Design review of a nanobody against a GntR family regulator

The target is a DNA-binding GntR family transcriptional regulator from Actinomycetes: MPTSQTSPKASRKVPRKSTQKATGVARCLAEIRRMIATGELLPGQKVHQAELAAQLDMSRIPVREALSTLQAEGVLVHKPNTGFTVGRFSSEDLSEIYLMRRLLETEIIRSIDLATVDADELDRLDGCLDALSPADEPDAYQSANLDFHFRLFEYSALTLVRQEVSRLWYMSSFYRSLYLDQETATLQVHDAHQRIIQAVRDQDVDALIAASDAHRAATEELVIRRLGRSRPR

The starting binder is a nanobody (VHH) of 119 residues: QWQLVESGGGLVQAGGSLRLSCTASGFTDEILLMGWYRQTAGNEREWVAFINSYGSTFYADSVKGRFTISRDNAKNTVYLQMNSLKPEDTAVYYCAAKVDRGGEHETYWGQGTPVTVSS

This is the structural model for those sequences.
């Protein structure tokens, strides 16, 4: 019976106008992040809303919402009479981001009943990540890495803490994308994830915290080292 | 033995939509990711979108917000809904499956389906 579209459960949720707006916002977020990562927009440079809207062939409403989202994430700064400009990224700010991530992620982990975690799912998510090439599919690699970590965090009932960790994670990942090459940024990620998975299988909260700390700290050290070399003393 | 069969390509005006499908069959190893690459003449294949078996979706920056990938596990089929198409989306679109074979990862390719977006 070639009627694959007659009664699929996935299709009963017809997209709404808010979904179409969110799609436009997602396009704009991705484009601005790409422009910063490639150097088309430099730290301190003004982001011109009308030019961006024209470039993306979209109205100003989703563009303005995307700019506000990036401001909330610390990627852009809103200045009176100037509008939105690209943030200036400092090692002091990065260290505070990682401090907050360490403290909050530890509380998330302590709140998880590890007996309820599907460790096999985490392992398959890590397999998906390991199957991706950071050079050939960089956005997929980054997204798959987030998917792995946030699948674990979703077992926590600390909803507000998870929302804040998500924000901090995007901020720190953005610093990483600016200062580390793909090879360096992905070094030993699979090994680190396998240690996290093993700690979950062992239901060993202290081992899970230690594995998470080591994984996070390794990335932070590399980014801060590159930031220090890039700045005058 | 294994197959990746694409369909749904064609000619469309800029701003229009197309829906691609790809059905996988005959794979004995676990398929970790299915999705799409595209290729223009004289260039390397460019990744477009992936979906994993848990429904997580991944997109290249150039298509985010315009393309949507989805999966029908019962039919082992993935779909790529392409909206707001632009002339630069003109390419041959290849279904791809990334497979775990004994701890090694391999990518398998479909035959390709041409998409042309006229200005």
């Amino acid at each position: 019976m070639p009627t694959s579209q007659t009664s699929p459960k996935a299709s009963r949720k017809v997209p709404r106008k808010s979904t179409q707006k969110a799609t436009g916002v997602a396009r704009c977020l991705a484009e601005i992040r790409r422009m910063i990562a490639t150097g088309e927009l430099l730290p301190g440079q003004k982001v011109h809303q009308a030019e961006l809207a024209a470039q993306l062939d979209m109205s100003r409403i989703p563009v303005r919402e995307a700019l506000s989202t990036l401001q909330a994430e610390g990627v852009l700064v809103h200045k009176p009479n100037t509008g939105f400009t690209v943030g200036r990224f400092s090692s002091e700010d990065l260290s505070e981001i990682y401090l907050m991530r360490r403290l909050l992620e530890t509380e998330i982990i302590r709140s998880i009943d590890l007996a309820t975690v599907d460790a096999d799912e985490l392992d398959r998510l890590d397999g998906c990540l390991d199957a991706l090439s950071p050079a050939d599919e960089p956005d997929a690699y980054q997204s798959a890495n987030l998917d792995f970590h946030f699948r674990l965090f979703e077992y926590s009932a600390l909803t507000l803490v998870r929302q804040e960790v998500s924000r901090l994670w995007y901020m720190s990942s953005f610093y990483r994308s600016l200062y580390l090459d793909q090879e360096t940024a992905t070094l030993q990620v699979h090994d680190a994830h396998q240690r996290i998975i093993q700690a979950v299988r062992d239901q060993d909260v202290d081992a899970l915290i230690a594995a998470s700390d080591a994984h996070r700290a390794a990335t932070e050290e590399l980014v801060i080292r590159r930031l220090g070399r890039s700045r005058p003393r | 033995q294994w197959q990746l069969v694409e369909s749904g390509g064609g000619l469309v005006q800029a701003g229009g939509s197309l829906r691609l499908s790809c059905t996988a069959s005959g794979f004995t190893d676990e398929i970790l990711l299915m999705g799409w690459y595209r290729q223009t003449a004289g260039n390397e294949r460019e990744w477009v979108a992936f979906i994993n078996s848990y429904g997580s979706t991944f997109y290249a920056d150039s298509v985010k917000g315009r393309f949507t990938i989805s999966r029908d596990n019962a039919k082992n089929t993935v779909y790529l809904q392409m909206n707001s198409l632009k002339p630069e989306d003109t390419a041959v679109y290849y279904c791809a499956a990334k497979v775990d074979r004994g701890g090694e990862h391999e990518t398998y390719w479909g035959q390709g389906t041409p998409v042309t977006v006229s200005s």

Residues are numbered sequentially along each chain, not by an antibody scheme. All structures and binding effects described here are computed predictions, not measurements.

The site is a largely helical surface running from target D118 to R151. It offers a small hydrophobic patch at L125, C128, A131 and L132, and more nonpolar surface at A140 and A144. The charged residues are mostly acidic, including E121, D130, E137, D139 and D147, while R124 and R151 supply positive charge.

In the starting model, the binder's CDR1 lies against target R124, C128 and L132. CDR2 reaches across the site from E121 to R151, CDR3 meets D130, A131, L132 and E137, and the binder's framework residues Y37 and W47 also contact target E137. Each variant is compared with the reference, meaning the best design so far, which is initially the starting sequence.

1. For L33T, the model predicts impaired binding to the target. Binder L33, in CDR1, rests against target C128 and L132, and with threonine there the nanobody cannot be placed with confidence. Threonine is shorter and carries a hydroxyl, so it probably covers this hydrophobic patch less well. The reference keeps L33.

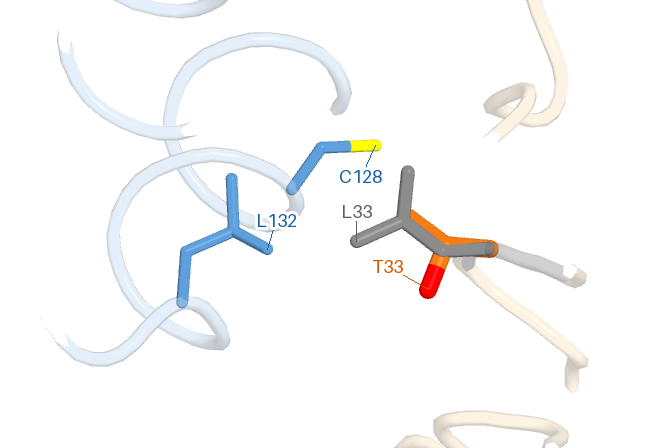
L33T laid onto the reference pose beside target C128 and L132, with the old side chain in gray, the new one in orange and target residues in blue. Only one of the repeated predictions is pictured each time, with dashes for its possible hydrogen bonds; the discussion ignores those that don't recur across predictions.

2. The predicted affinity of Y59H is about the same as that of the reference. Binder Y59, in CDR2, only grazes target D139, and histidine makes no consistent contact with the target. There seems to be little interaction here to lose, and the mutation is not carried forward.

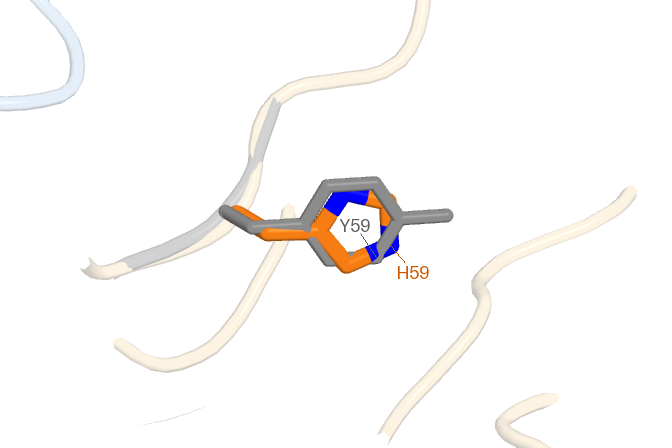
Y59H with the earlier binder laid onto the new pose, and no target residue near enough to be drawn.

3. When Y54F is introduced into the reference, computed binding is weakened. Binder Y54, in CDR2, lies against target E121 and R124 and hydrogen bonds to R124, whereas the variant has no reliable pose. Phenylalanine keeps the ring and removes only the hydroxyl, which suggests that a polar tip suits this charged part of the site. Y54 stays.

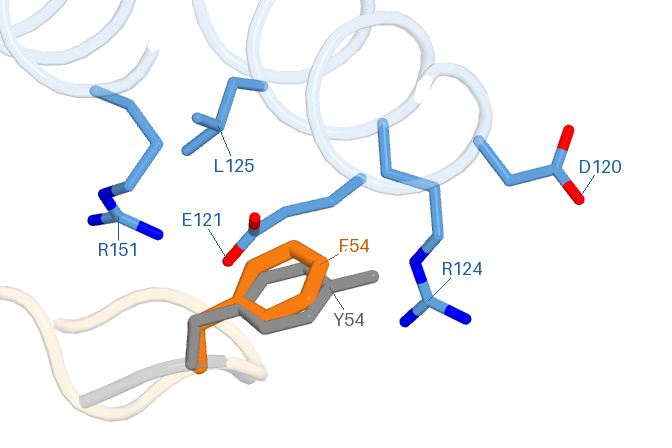
Y54F with target D120, E121, R124, L125 and R151.

4. Compared with the reference, the predicted binding outcome for L33I is a loss. Leucine's packing against target C128 and L132 gives way to an uncertain placement of the binder. Isoleucine has the same size and similar hydrophobicity, so nonpolar character alone appears insufficient. Both isoleucine and threonine branch at the beta carbon, and the patch may need the shape of leucine, which branches farther from the backbone. L33 is retained.

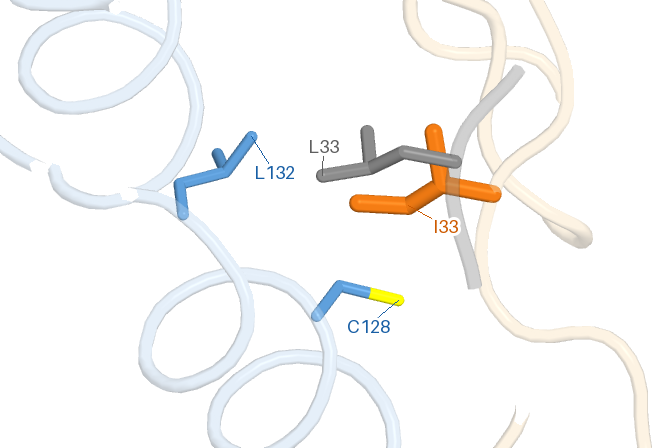
L33I with target C128 and L132.

5. The N52V mutation is predicted to compromise affinity for the target. Binder N52, in CDR2, makes only glancing contact with target L125, C128 and D147, yet the valine variant yields no dependable complex. Such light contacts do not explain the loss. Asparagine may help shape the loop, or a branched side chain may fit poorly, but both ideas are conjecture. The reference is unchanged.

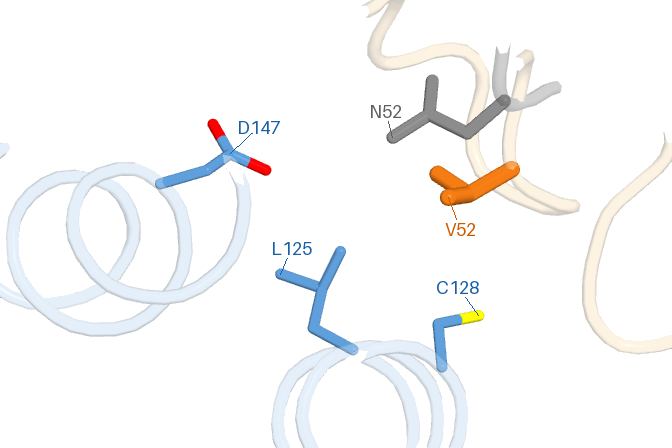
N52V with target L125, C128 and D147.

6. F50N is a loss for modelled binding. The ring of binder F50, in CDR2, sits against target L132, and the model finds no convincing pose once asparagine replaces it. A small polar amide is probably a poor substitute for a broad hydrophobic face next to leucine. F50 stays.

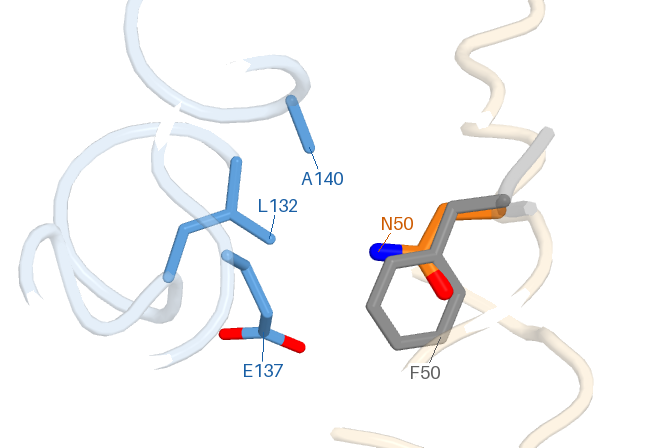
F50N with target L132, E137 and A140.

7. For F50H, the model returns impaired binding. The variant cannot be positioned reliably, so nothing shows whether histidine takes over the contact with target L132. Histidine keeps a flat ring but is smaller and more polar than phenylalanine. Together with F50N, this suggests that the position needs hydrophobic bulk, and the reference again keeps F50.

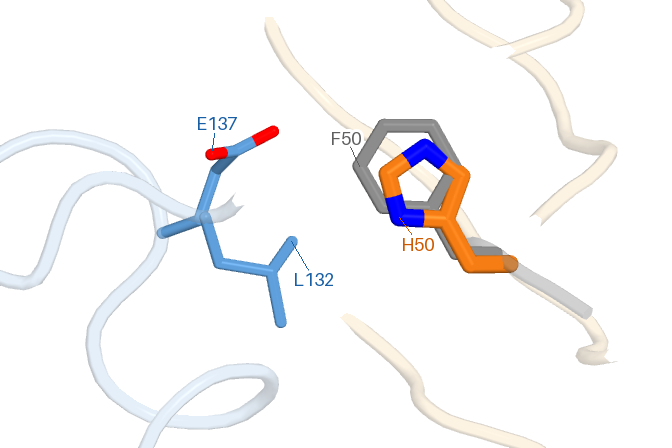
F50H with target L132 and E137.

8. Predicted affinity for F58Y is improved. Binder F58, in CDR2, lies along a target helix at A140, S143 and A144. Tyrosine preserves that packing and adds a hydrogen bond to target D147. The likely explanation is that the small helix residues leave room for a ring, while the added hydroxyl reaches the carboxylate one turn farther along. The F58Y variant becomes the reference.

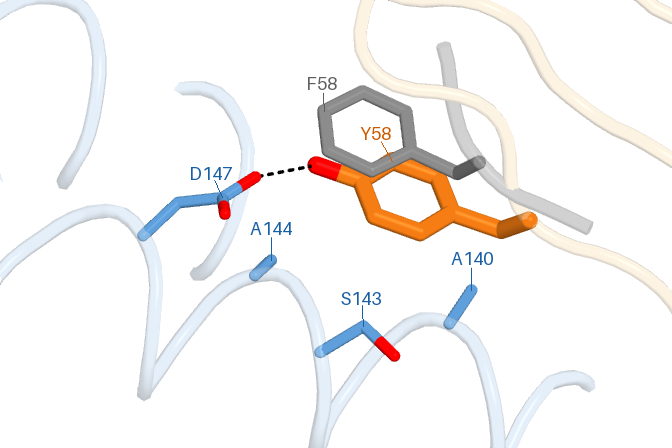
F58Y with target A140, S143, A144 and D147.

9. When S56Y is introduced into the reference, predicted binding is greatly improved. Binder S56, in CDR2, hydrogen bonds to target D147. Tyrosine instead hydrogen bonds to target E121 and packs against L125 and D147, and binder Y58 now also packs against D147. The larger residue appears to cover surface that serine cannot reach while still offering a hydroxyl to an acidic partner. The new reference carries F58Y+S56Y.

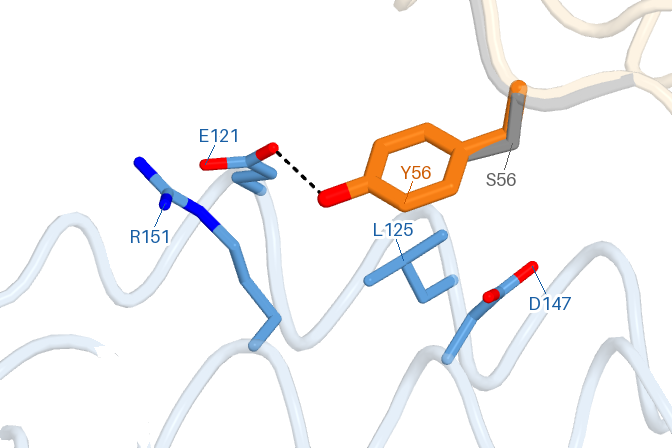
S56Y with the earlier binder laid onto the new pose, showing target E121, L125, D147 and R151.

10. Against this reference, the computed binding outcome for E30I is a wash. Binder E30, in CDR1, rests against target R124 and forms a salt bridge with it, while isoleucine keeps only the packing. The pose shifts, bringing binder L32 against target G127 and removing the packing between binder W47 and target D139. These changes may offset one another, or the salt bridge may contribute little. E30 is kept.

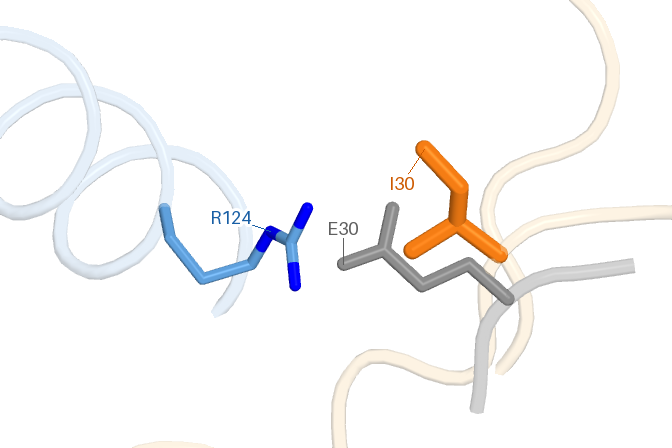
E30I with target R124.

11. The E30P mutation is expected to leave affinity about the same. Proline gives up the salt bridge and only brushes target R124, and the pose shifts again. Since neither isoleucine nor proline carries a clear penalty, the charge pair at this position appears dispensable. The mutation is not adopted.

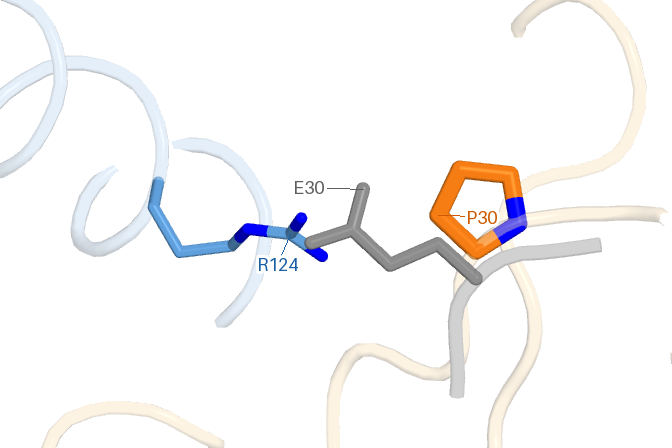
E30P with target R124.

12. Y56K is a large loss for predicted binding. Binder Y56 hydrogen bonds to target E121 and lies against L125 and D147, whereas the lysine variant has no trustworthy pose. A positive charge might seem well suited to these acidic neighbours, but target R151 is also close, and a flexible chain cannot reproduce a ring's packing. With tyrosine ahead of both serine and lysine, the position probably favors a rigid ring with a hydroxyl at its end. Y56 stays.

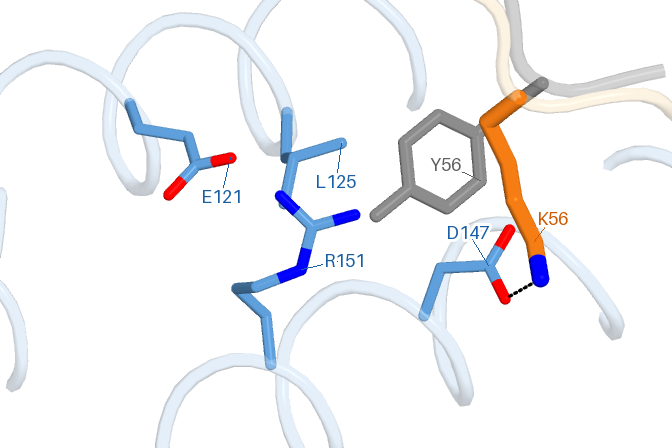
Y56K with target E121, L125, D147 and R151.

13. For Y59H, now made on the F58Y+S56Y reference, the model predicts essentially unaltered binding. Tyrosine and histidine each make only marginal contact with target D139, although the pose shifts. The same outcome in both backgrounds supports a peripheral role for this side chain. The reference keeps Y59.

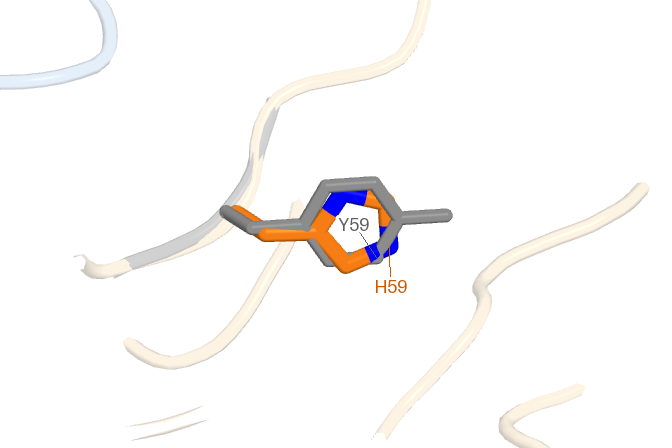
Y59H with the earlier binder superimposed on the new pose, where no target residue lies close enough to be shown.

14. Predicted affinity for K98N is severely compromised. Binder K98, in CDR3, packs against target A131, hydrogen bonds to its backbone and forms a salt bridge with target E137. With asparagine, the model cannot settle on a credible complex. The shorter, neutral side chain probably lacks the reach for these partners and cannot balance the charge of E137. K98 is retained.

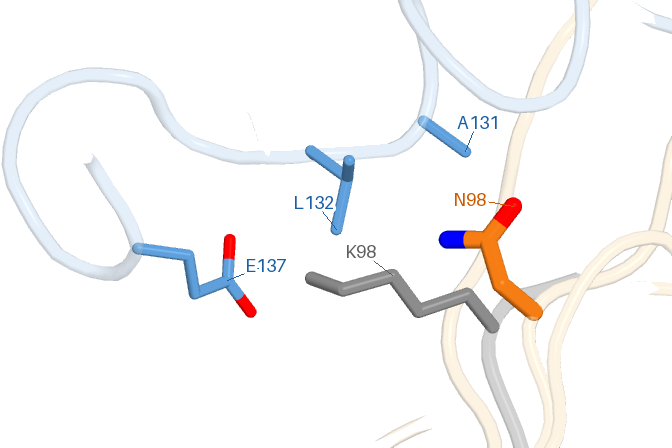
K98N with target A131, L132 and E137.

15. When K98M is introduced into the reference, modelled binding is greatly weakened. The binder's placement is again uncertain. Methionine approximates the length and flexibility of lysine, but it can neither donate a side-chain hydrogen bond to the backbone of target A131 nor form a salt bridge with E137. Taken with K98N, this points to the charged amino group as the important feature. The reference keeps K98.

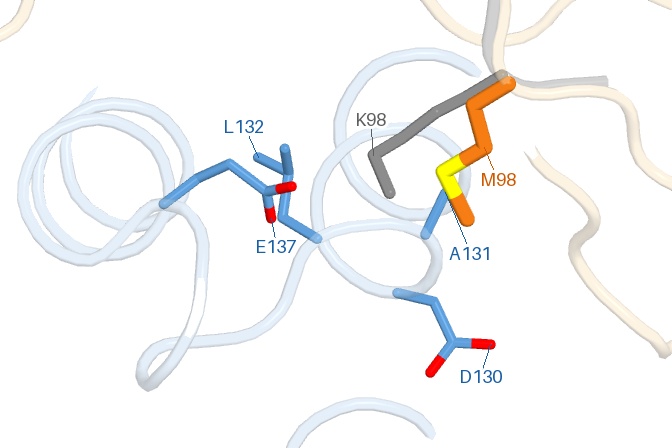
K98M laid onto the reference pose, with target D130, A131, L132 and E137.

The best design overall is the starting nanobody with F58Y+S56Y: QWQLVESGGGLVQAGGSLRLSCTASGFTDEILLMGWYRQTAGNEREWVAFINSYGYTYYADSVKGRFTISRDNAKNTVYLQMNSLKPEDTAVYYCAAKVDRGGEHETYWGQGTPVTVSS

It is predicted to bind far better than the starting design, although confidence in its modelled interface is only moderate.

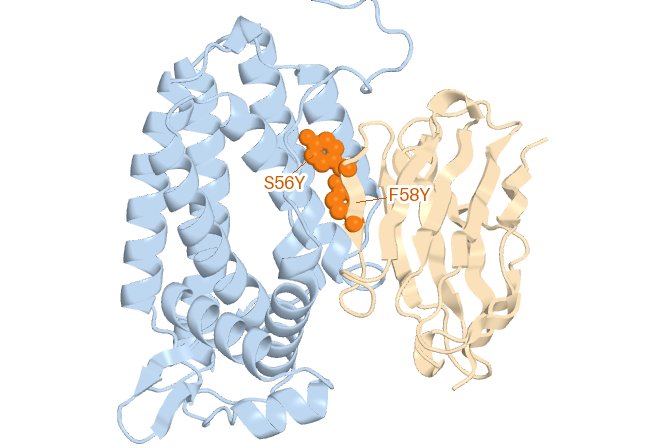
The whole final complex, with the target in pale blue, the binder in pale orange and the changed side chains, Y56 and Y58, as orange spheres.

For this target, the predictions favor a CDR2 rich in tyrosine, whose rings can cover helical surface while their hydroxyls meet charged neighbours. Binder Y56 gives the largest predicted gain, spanning target E121, L125 and D147, and binder Y58 covers target A140, S143 and A144 while hydrogen bonding to D147. Tyrosine is also preferred to phenylalanine at binder position 54. The role of that hydroxyl is less certain, because in the final model the hydrogen bond to target R124 comes from binder S53.

Over target C128 and L132, the predictions favor leucine at binder position 33, phenylalanine at 50 and asparagine at 52. They strongly favor lysine at 98, facing target E137 and the backbone of A131. Binder Y37, W47, D61 and H105 also contact the target, but no variant tests their importance. Positions 30 and 59 tolerate the substitutions tried, with no predicted benefit. The changes to avoid, on these predictions, are beta-branched residues at 33, valine at 52, smaller polar residues at 50, loss of the hydroxyl at 54, lysine at 56 and loss of the positive charge at 98.